# A minibinder against a formylmethanofuran dehydrogenase subunit E domain protein

Target sequence: MKNIDFYKDVESIVLKDKLGQFLGVDEDFEYTFKDVVKLSGHSCPTVAGAYLMTIYSLKKLYENELPVRGEIKVELRDSKSSGITGVLANVASFLTGAKEEDGFKGLQGKFARNNLLKYESSIKGDIRFTRIDNEKSIEVSYDLTNIALSNFNPTLMQRGLQESASKEELETFGATWQQRVKEILTVHKDKTLIFY

Starting binder sequence: SLKEQTAGFSAKETIQLLDVLFNYFEMQMNSEQRKGLKKLRKEKDKRIEQAPEGDKRETAKKFLRELMRFAHKNLNITDPYLDYD

Co-folded model of the target and the binder:
């Protein structure tokens, strides 16, 4: 429980999953930032941004209703080969269930997850979410331009990568890395997103 | 300052630090800023590859300065560790 206690202070999201319900999973699904950290294998500013973009877009899009997994189209502006697009797509896909052609094809035309996510869309934001049931959509971008993040020491990171950092230096680097993630998810969360 | 911290760096160490910083800034920039960053990174890779081995260290240090100039113009940087001078 070192420096990740702040994860509990990050807002979660609850989604309905009609496929899960049909197949006997008798509960709605709660997703947390910790879950997307497990998905991604790291907790970094990009994963934090992807989480915020997805959960707050879905909350705006559904208002007082729970978002419904498998009933949301996900459109990325950039290509698969862009450095951050894959992280964004993986987080959005995990939370919404949306997949490319390789997703679940459904049961007699119901509950399909395939062909709900695509790249290189003609959109202004980093990503667009669309409700299938009413065709309403929302576009969002992640923008840290006016956010002052602190305590990044790049030579300390370099020493860690070269395996020349002490145990104390590695612990300091990890703590400062997570402090920046915390600042994005808590102090600055209302300043990180641009909705269109 | 990064100038002081890198004074004894080899070419390899300078290039590695440069890549650390490119990756770090990419995570914080919007789409238009990332286009500029990618262009700068492509120029850096080409010029370092083309440089004679004895010149690679100073070529990499030139790009470290240029990257930090680009980053300070485009981001609100408050870390004391990220001042080149």
């Amino acid at each position: 429980m070192k420096n990740i206690d702040f994860y509990k202070d990050v807002e979660s999201i609850v989604l309905k999953d009609k496929l899960g319900q049909f197949l006997g999973v008798d509960e709605d699904f709660e997703y947390t930032f910790k879950d997307v950290v497990k998905l991604s294998g790291h907790s970094c500013p990009t994963v934090a941004g992807a989480y915020l973009m997805t959960i707050y877009s879905l909350k705006k899009l559904y208002e007082n209703e729970l978002p419904v997994r498998g009933e949301i189209k996900v459109e990325l502006r950039d290509s698969k080969s862009s450095g951050i697009t894959g992280v964004l797509a993986n987080v959005a896909s995990f939370l919404t269930g949306a997949k490319e052609e390789d997703g679940f094809k459904g049961l007699q035309g119901k509950f399909a997850r395939n062909n709900l996510l695509k790249y290189e869309s003609s959109i202004k934001g980093d990503i667009r979410f669309t409700r299938i049931d009413n065709e309403k959509s929302i576009e969002v971008s992640y923008d840290l331009t006016n956010i002052a993040l602190s305590n990044f020491n790049p030579t300390l990171m370099q020493r860690g990568l070269q395996e020349s950092a002490s145990k104390e230096e590695l612990e300091t680097f990890g703590a400062t890395w997570q402090q920046r993630v915390k600042e994005i998810l808590t102090v600055h969360k209302d300043k990180t997103l641009i909705f269109y | 300052s990064l100038k002081e911290q890198t004074a004894g760096f080899s070419a390899k160490e300078t290039i590695q630090l440069l890549d650390v910083l490119f990756n770090y800034f990419e995570m914080q920039m919007n789409s238009e800023q990332r286009k500029g960053l990618k262009k700068l990174r492509k120029e850096k890779d080409k010029r370092i590859e083309q440089a004679p081995e004895g010149d690679k260290r100073e070529t990499a240090k030139k790009f470290l300065r240029e990257l930090m100039r680009f980053a300070h113009k485009n981001l609100n940087i408050t870390d004391p560790y990220l001042d080149y001078d």

The target is a formylmethanofuran dehydrogenase subunit E domain-containing protein from Arcobacteraceae, possibly a single domain of it. The site includes a loop spanning L149 to N153, the helix that follows from P154 to Q162, and W177 and R180. The 85-residue binder meets this surface mainly with its second helix and a loop near its C-terminus.

All structures and binding effects described here are inferred by computation, not observed in experiments. Each step alters the working design, the best sequence up to that point, and is compared with it.

## The target loop and its neighbouring helix

The first step makes the change Q5N in the binder's first helix. The binder bearing it is predicted to underperform the starting design. Q5 rests against target T155 and forms a hydrogen bond to it. Asparagine keeps the amide but is a methylene shorter, so it may fall short of this partner, although the variant's pose is too uncertain to tell. Q5 stays.

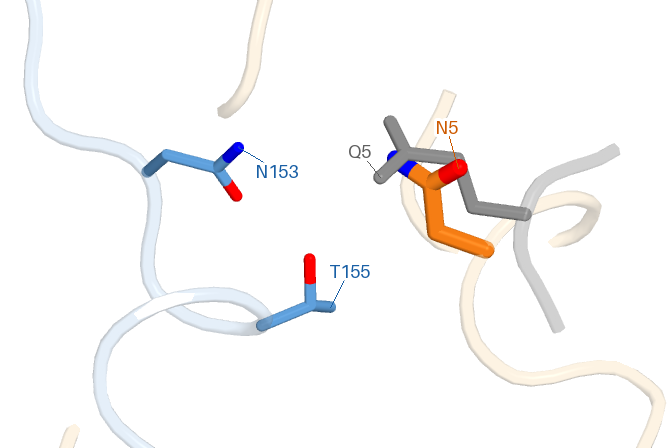
Q5N near target N153 and T155, with the old side chain in gray, the new one in orange and target residues in blue. Only one of the repeated predictions is pictured each time, with dashes for its possible hydrogen bonds; some don't hold up in repeat predictions, and the text doesn't count them.

In the binder's C-terminal loop, D79N appears from the calculations to boost binding greatly. D79 lies along target S150, N151 and F152, hydrogen bonding to the backbone of N151 and F152. N79 still touches S150 and N151 and keeps the bond to F152, while binder Y24 gains contact with target L149 and W177. A neutral amide may be cheaper to withdraw from water than a carboxylate of the same shape. N79 is carried forward.

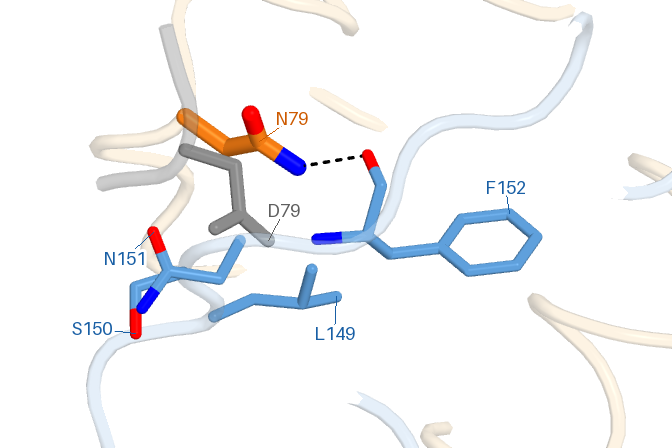
D79N beside target L149, S150, N151 and F152.

Once Y24Q in the second helix and I77T in the C-terminal loop are in the sequence, affinity is expected to be much lower. Y24 lies against target L149, F152 and W177, and glutamine retains only the aromatic partners. I77 also touches L149, whereas T77 has no stable contact. Both changes take nonpolar surface away from L149, a plausible cause, but their shares cannot be separated. Neither is kept.

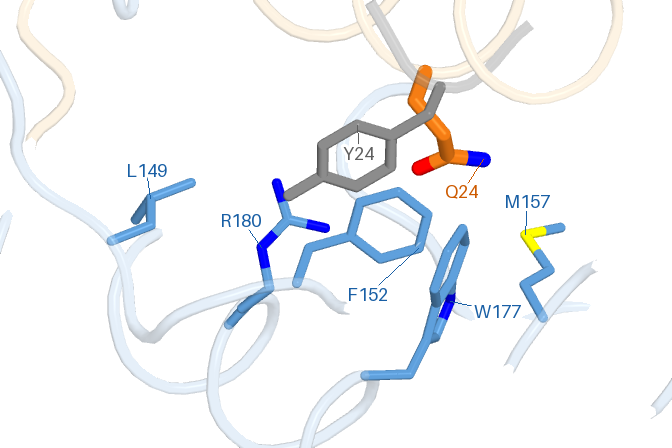
Y24Q among target L149, F152, M157, W177 and R180.

Given F9Y, in the loop after the binder's first helix, predicted binding rises. F9 only grazes target Q158, while tyrosine settles against it and forms a hydrogen bond. The added hydroxyl probably lets the ring engage a polar neighbour that phenylalanine cannot satisfy. Y9 joins the working design.

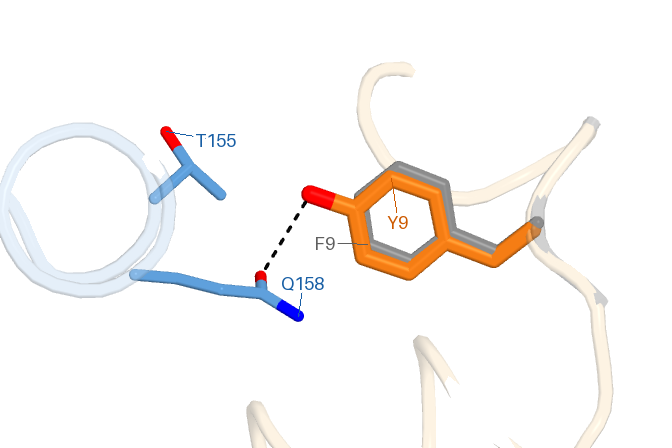
F9Y beside target T155 and Q158.

## The flanks of the interface

The binder bearing R34L, in its third helix, is predicted to underperform the working design. R34 touches target I84 and makes a salt bridge with D126, despite lying near the positive target R77. The shorter, uncharged leucine finds no lasting partner. This suggests that arginine's reach and charge pairing outweigh the nearby repulsion, and R34 stays.

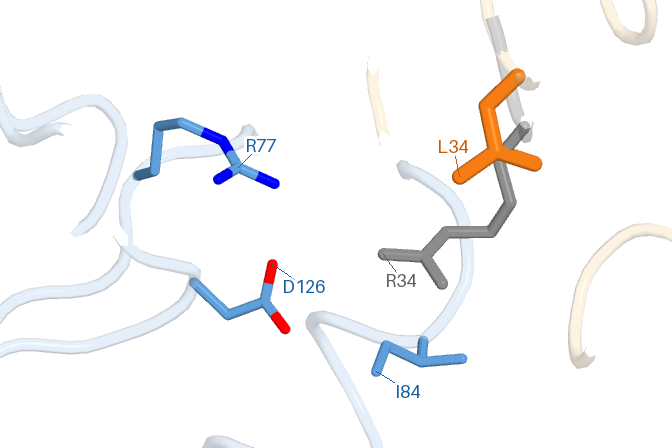
R34L with target R77, I84 and D126.

The next step pairs Q5E with L82R in the C-terminal loop, and in the model it appears to compromise binding severely. E5 preserves the hydrogen bond to target T155. L82, however, sits against target P154, and arginine holds no consistent contact there. Suspicion falls on the lost nonpolar contact, although the new charge at binder position 5 may also matter. Both changes are set aside.

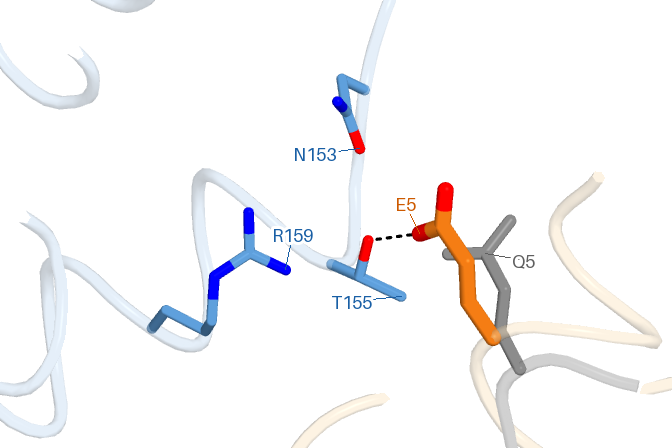
Q5E near target N153, T155 and R159.

With L82E alone in the sequence, predicted affinity is much lower. Glutamate also leaves target P154, and the pose shifts: binder V20 loses P154 and M27 loses target P45, while binder L21 and F25 meet target F152. Since both charged replacements abandon the proline ring, the likely requirement is a nonpolar side chain. L82 is retained.

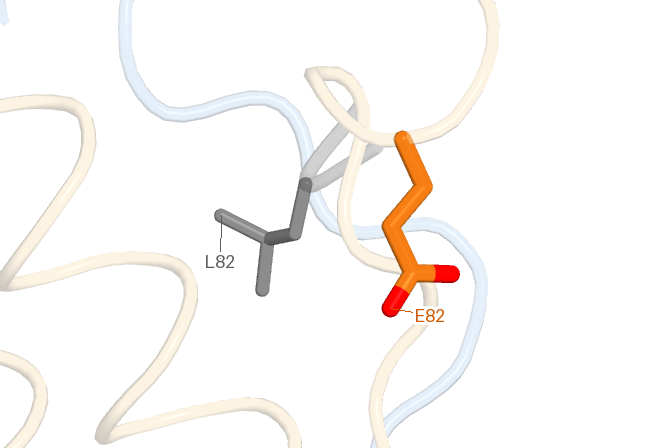
L82E, with the earlier binder superimposed on the new pose.

Given R34Y, modelled binding drops. Tyrosine touches target G83 and hydrogen bonds to its backbone, but gives up arginine's contacts with I84 and D126. Binder E26 also loses target G83 and I84. Neither leucine nor tyrosine can pair with the charge of D126, which may explain why both fall behind. The working design keeps R34.

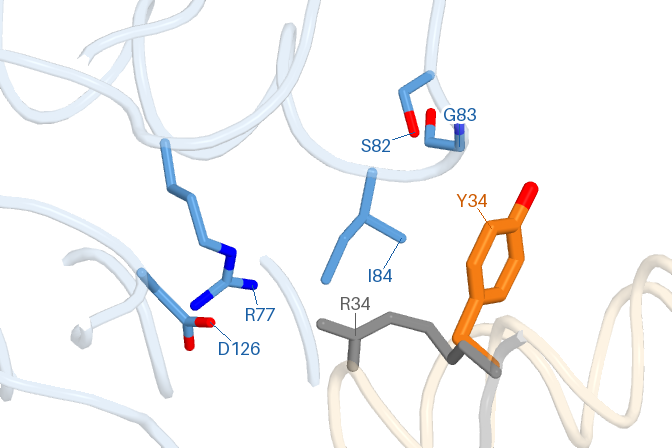
R34Y among target R77, S82, G83, I84 and D126.

## The binder's second helix and C-terminal loop

The binder bearing Q28E, in the second helix, is predicted to outperform the working design. Q28 lies against target L149 and hydrogen bonds to R180. Glutamate, nearly identical in shape, keeps the L149 contact and makes a salt bridge with R180. The gain probably comes from adding a complementary charge without disturbing the fit. E28 is carried forward.

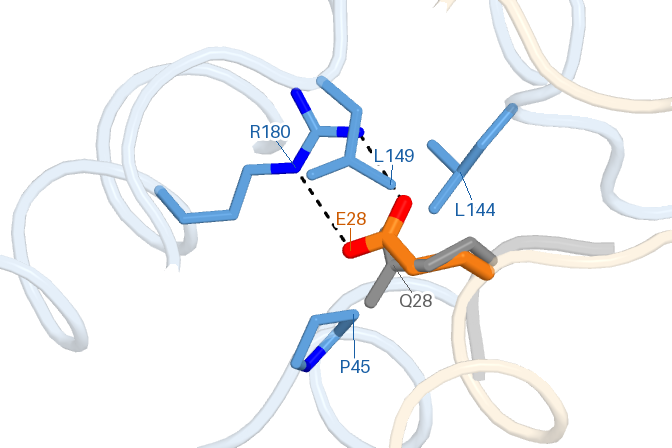
Q28E with target P45, L144, L149 and R180.

L17S in the second helix, together with N79Q, appears to compromise computed binding heavily. L17 covers target P154, T155 and Q158, whereas serine offers only a hydrogen bond to Q158, and binder Y9 loses its hold on that residue. Q79, longer than asparagine, forfeits the bond to the target F152 backbone and merely brushes L149 and N151. Either change could account for the loss, and neither is adopted.

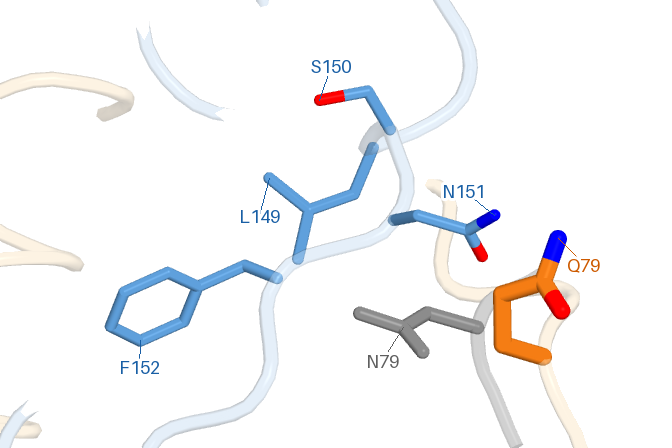
N79Q beside target L149, S150, N151 and F152.

Once Y81T is in the C-terminal loop, affinity is expected to be about the same. Y81 leans on target F152 and N153, while threonine only skims these and P154. The ring may contribute little, or new contacts elsewhere, such as binder L82 against target L149, may compensate. With no clear gain, Y81 stays.

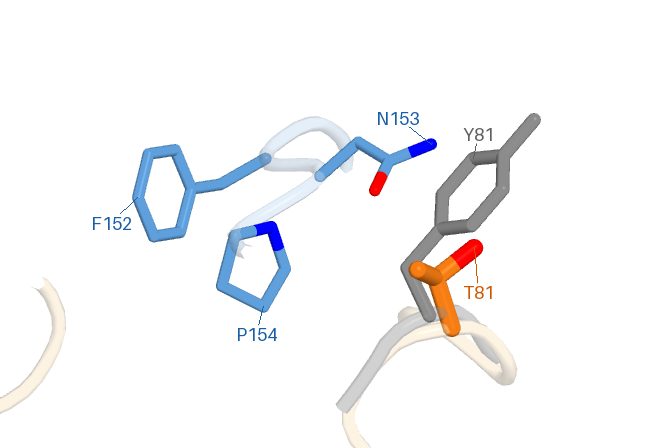
Y81T near target F152, N153 and P154.

Given M27N, in the second helix, predicted binding drops. The flexible methionine fits against target C44, P45 and W177, a largely nonpolar patch. Asparagine trades these contacts for a hydrogen bond to target T46, which apparently does not repay the lost burial. M27 is retained.

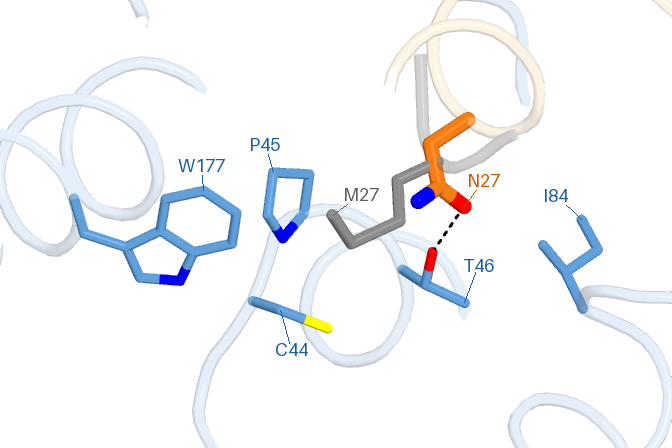
M27N among target C44, P45, T46, I84 and W177.

The binder bearing both L17I and V20I outperforms the working design in the prediction. I17 keeps leucine's contacts with target P154, T155 and Q158. A helical turn away, I20 keeps valine's contacts with P154, M157 and Q158 and extends to target L161. This extra nonpolar contact is an attractive explanation, but neither change is tested alone, and binder R34 and Y81 also adjust their contacts. Both isoleucines enter the working design.

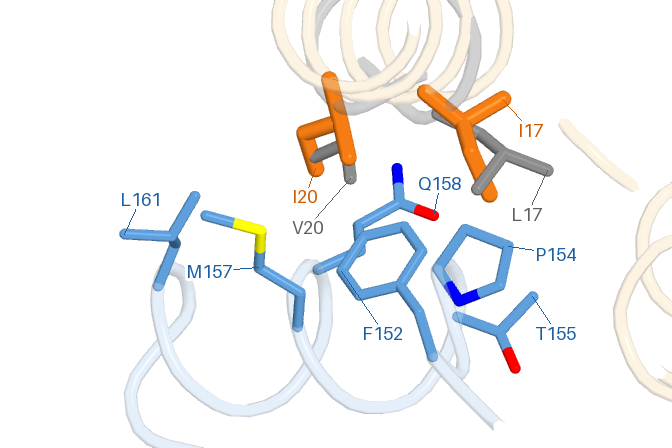
L17I and V20I with target F152, P154, T155, M157, Q158 and L161.

By computation, M27S appears to compromise binding severely. In place of methionine's fit against target C44, P45 and W177, the small serine makes only glancing contact with P45, T46 and L144. Taken with M27N, this suggests that the patch needs a long, nonpolar side chain. M27 again stays.

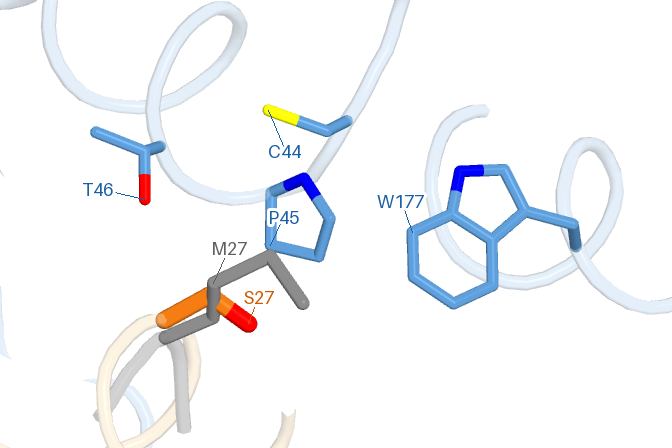
M27S with target C44, P45, T46 and W177.

Once E28M is in the sequence, affinity is predicted to be lower. Methionine keeps the contact with target L149 and adds L144, but cannot form the salt bridge with R180. Glutamate is thus favored over both a neutral amide and a nonpolar chain, which points to charge as the useful property at this position. E28 remains.

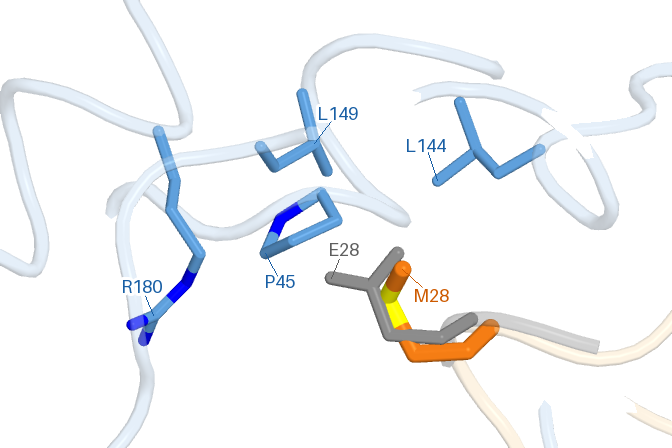
E28M with target P45, L144, L149 and R180.

## The target helix from P154 to Q158

Given I17Y and L21Y together in the second helix, modelled binding drops sharply. Y17 still touches target P154, T155 and Q158 and adds a hydrogen bond to T155, while Y21 keeps leucine's contact with P154. These local contacts do not explain the result. The bulkier rings may disturb the neighbouring loop, since binder N79 loses its grip on target S150 and N151, and Y81 also leaves N151. The changes cannot be judged separately, and both are discarded.

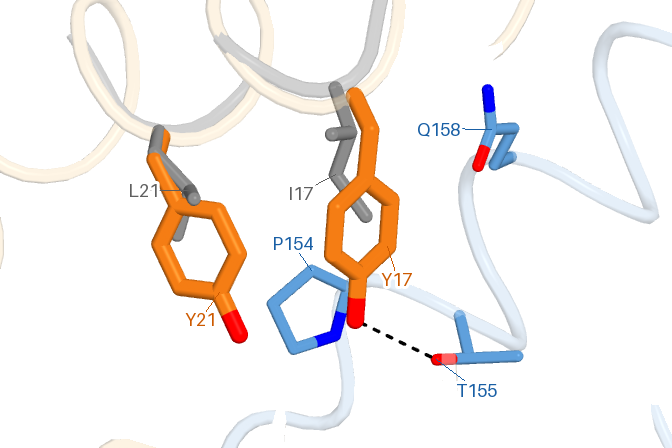
I17Y and L21Y beside target P154, T155 and Q158.

The binder bearing E13Q, early in the second helix, is predicted to underperform the working design. Both residues make a backbone hydrogen bond to target Q158, so the direct contact offers no explanation. Elsewhere, binder I20 loses target P154 and N79 loses its bond to target S150, while binder Y24 gains target L149 and W177. Any role of the charge is probably indirect. E13 is kept.

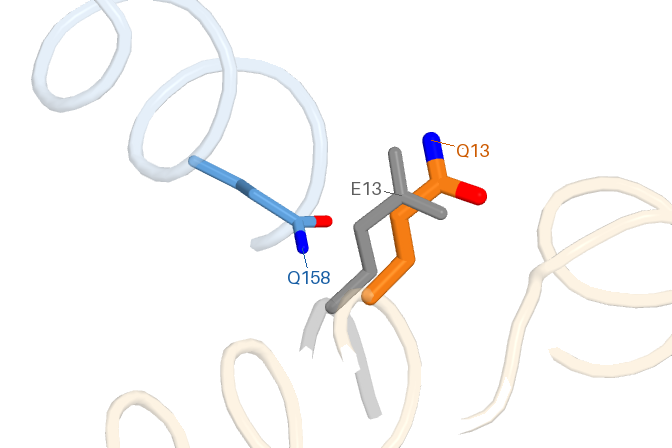
E13Q beside target Q158.

## The interface as a whole

The best design of the series carries F9Y, L17I, V20I, Q28E and D79N. It is predicted to bind far better than the starting design, and its interface is modelled with confidence.

Its sequence: SLKEQTAGYSAKETIQILDILFNYFEMEMNSEQRKGLKKLRKEKDKRIEQAPEGDKRETAKKFLRELMRFAHKNLNITNPYLDYD

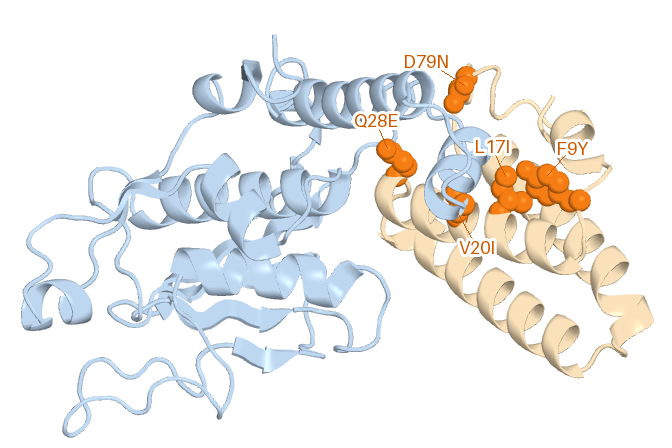
The whole complex, with the target in pale blue, the binder in pale orange and the side chains that differ from the start as orange spheres.

Against this target, the predictions favor a nonpolar core of well-matched size. Isoleucines at binder positions 17 and 20, with leucines at 21 and 82, cover the target helix around P154, and the long M27 side chain reaches target C44, P45 and W177. Binder Y24 and I77 also seem worth keeping, though they are tested only together.

Around this core, the predictions favor specific polar partners: glutamate at binder position 28 for target R180, asparagine at 79 for the target loop backbone, tyrosine at 9 for Q158, glutamine at 5 for T155, and arginine at 34 near D126. Glutamate is preferred to glutamine at position 13 for no evident reason, while position 81 tolerates threonine.

They disfavor charge at binder position 82, short polar side chains at 27, and paired tyrosines at 17 and 21. A new hydrogen bond or salt bridge is expected to help most when the packing around it stays intact.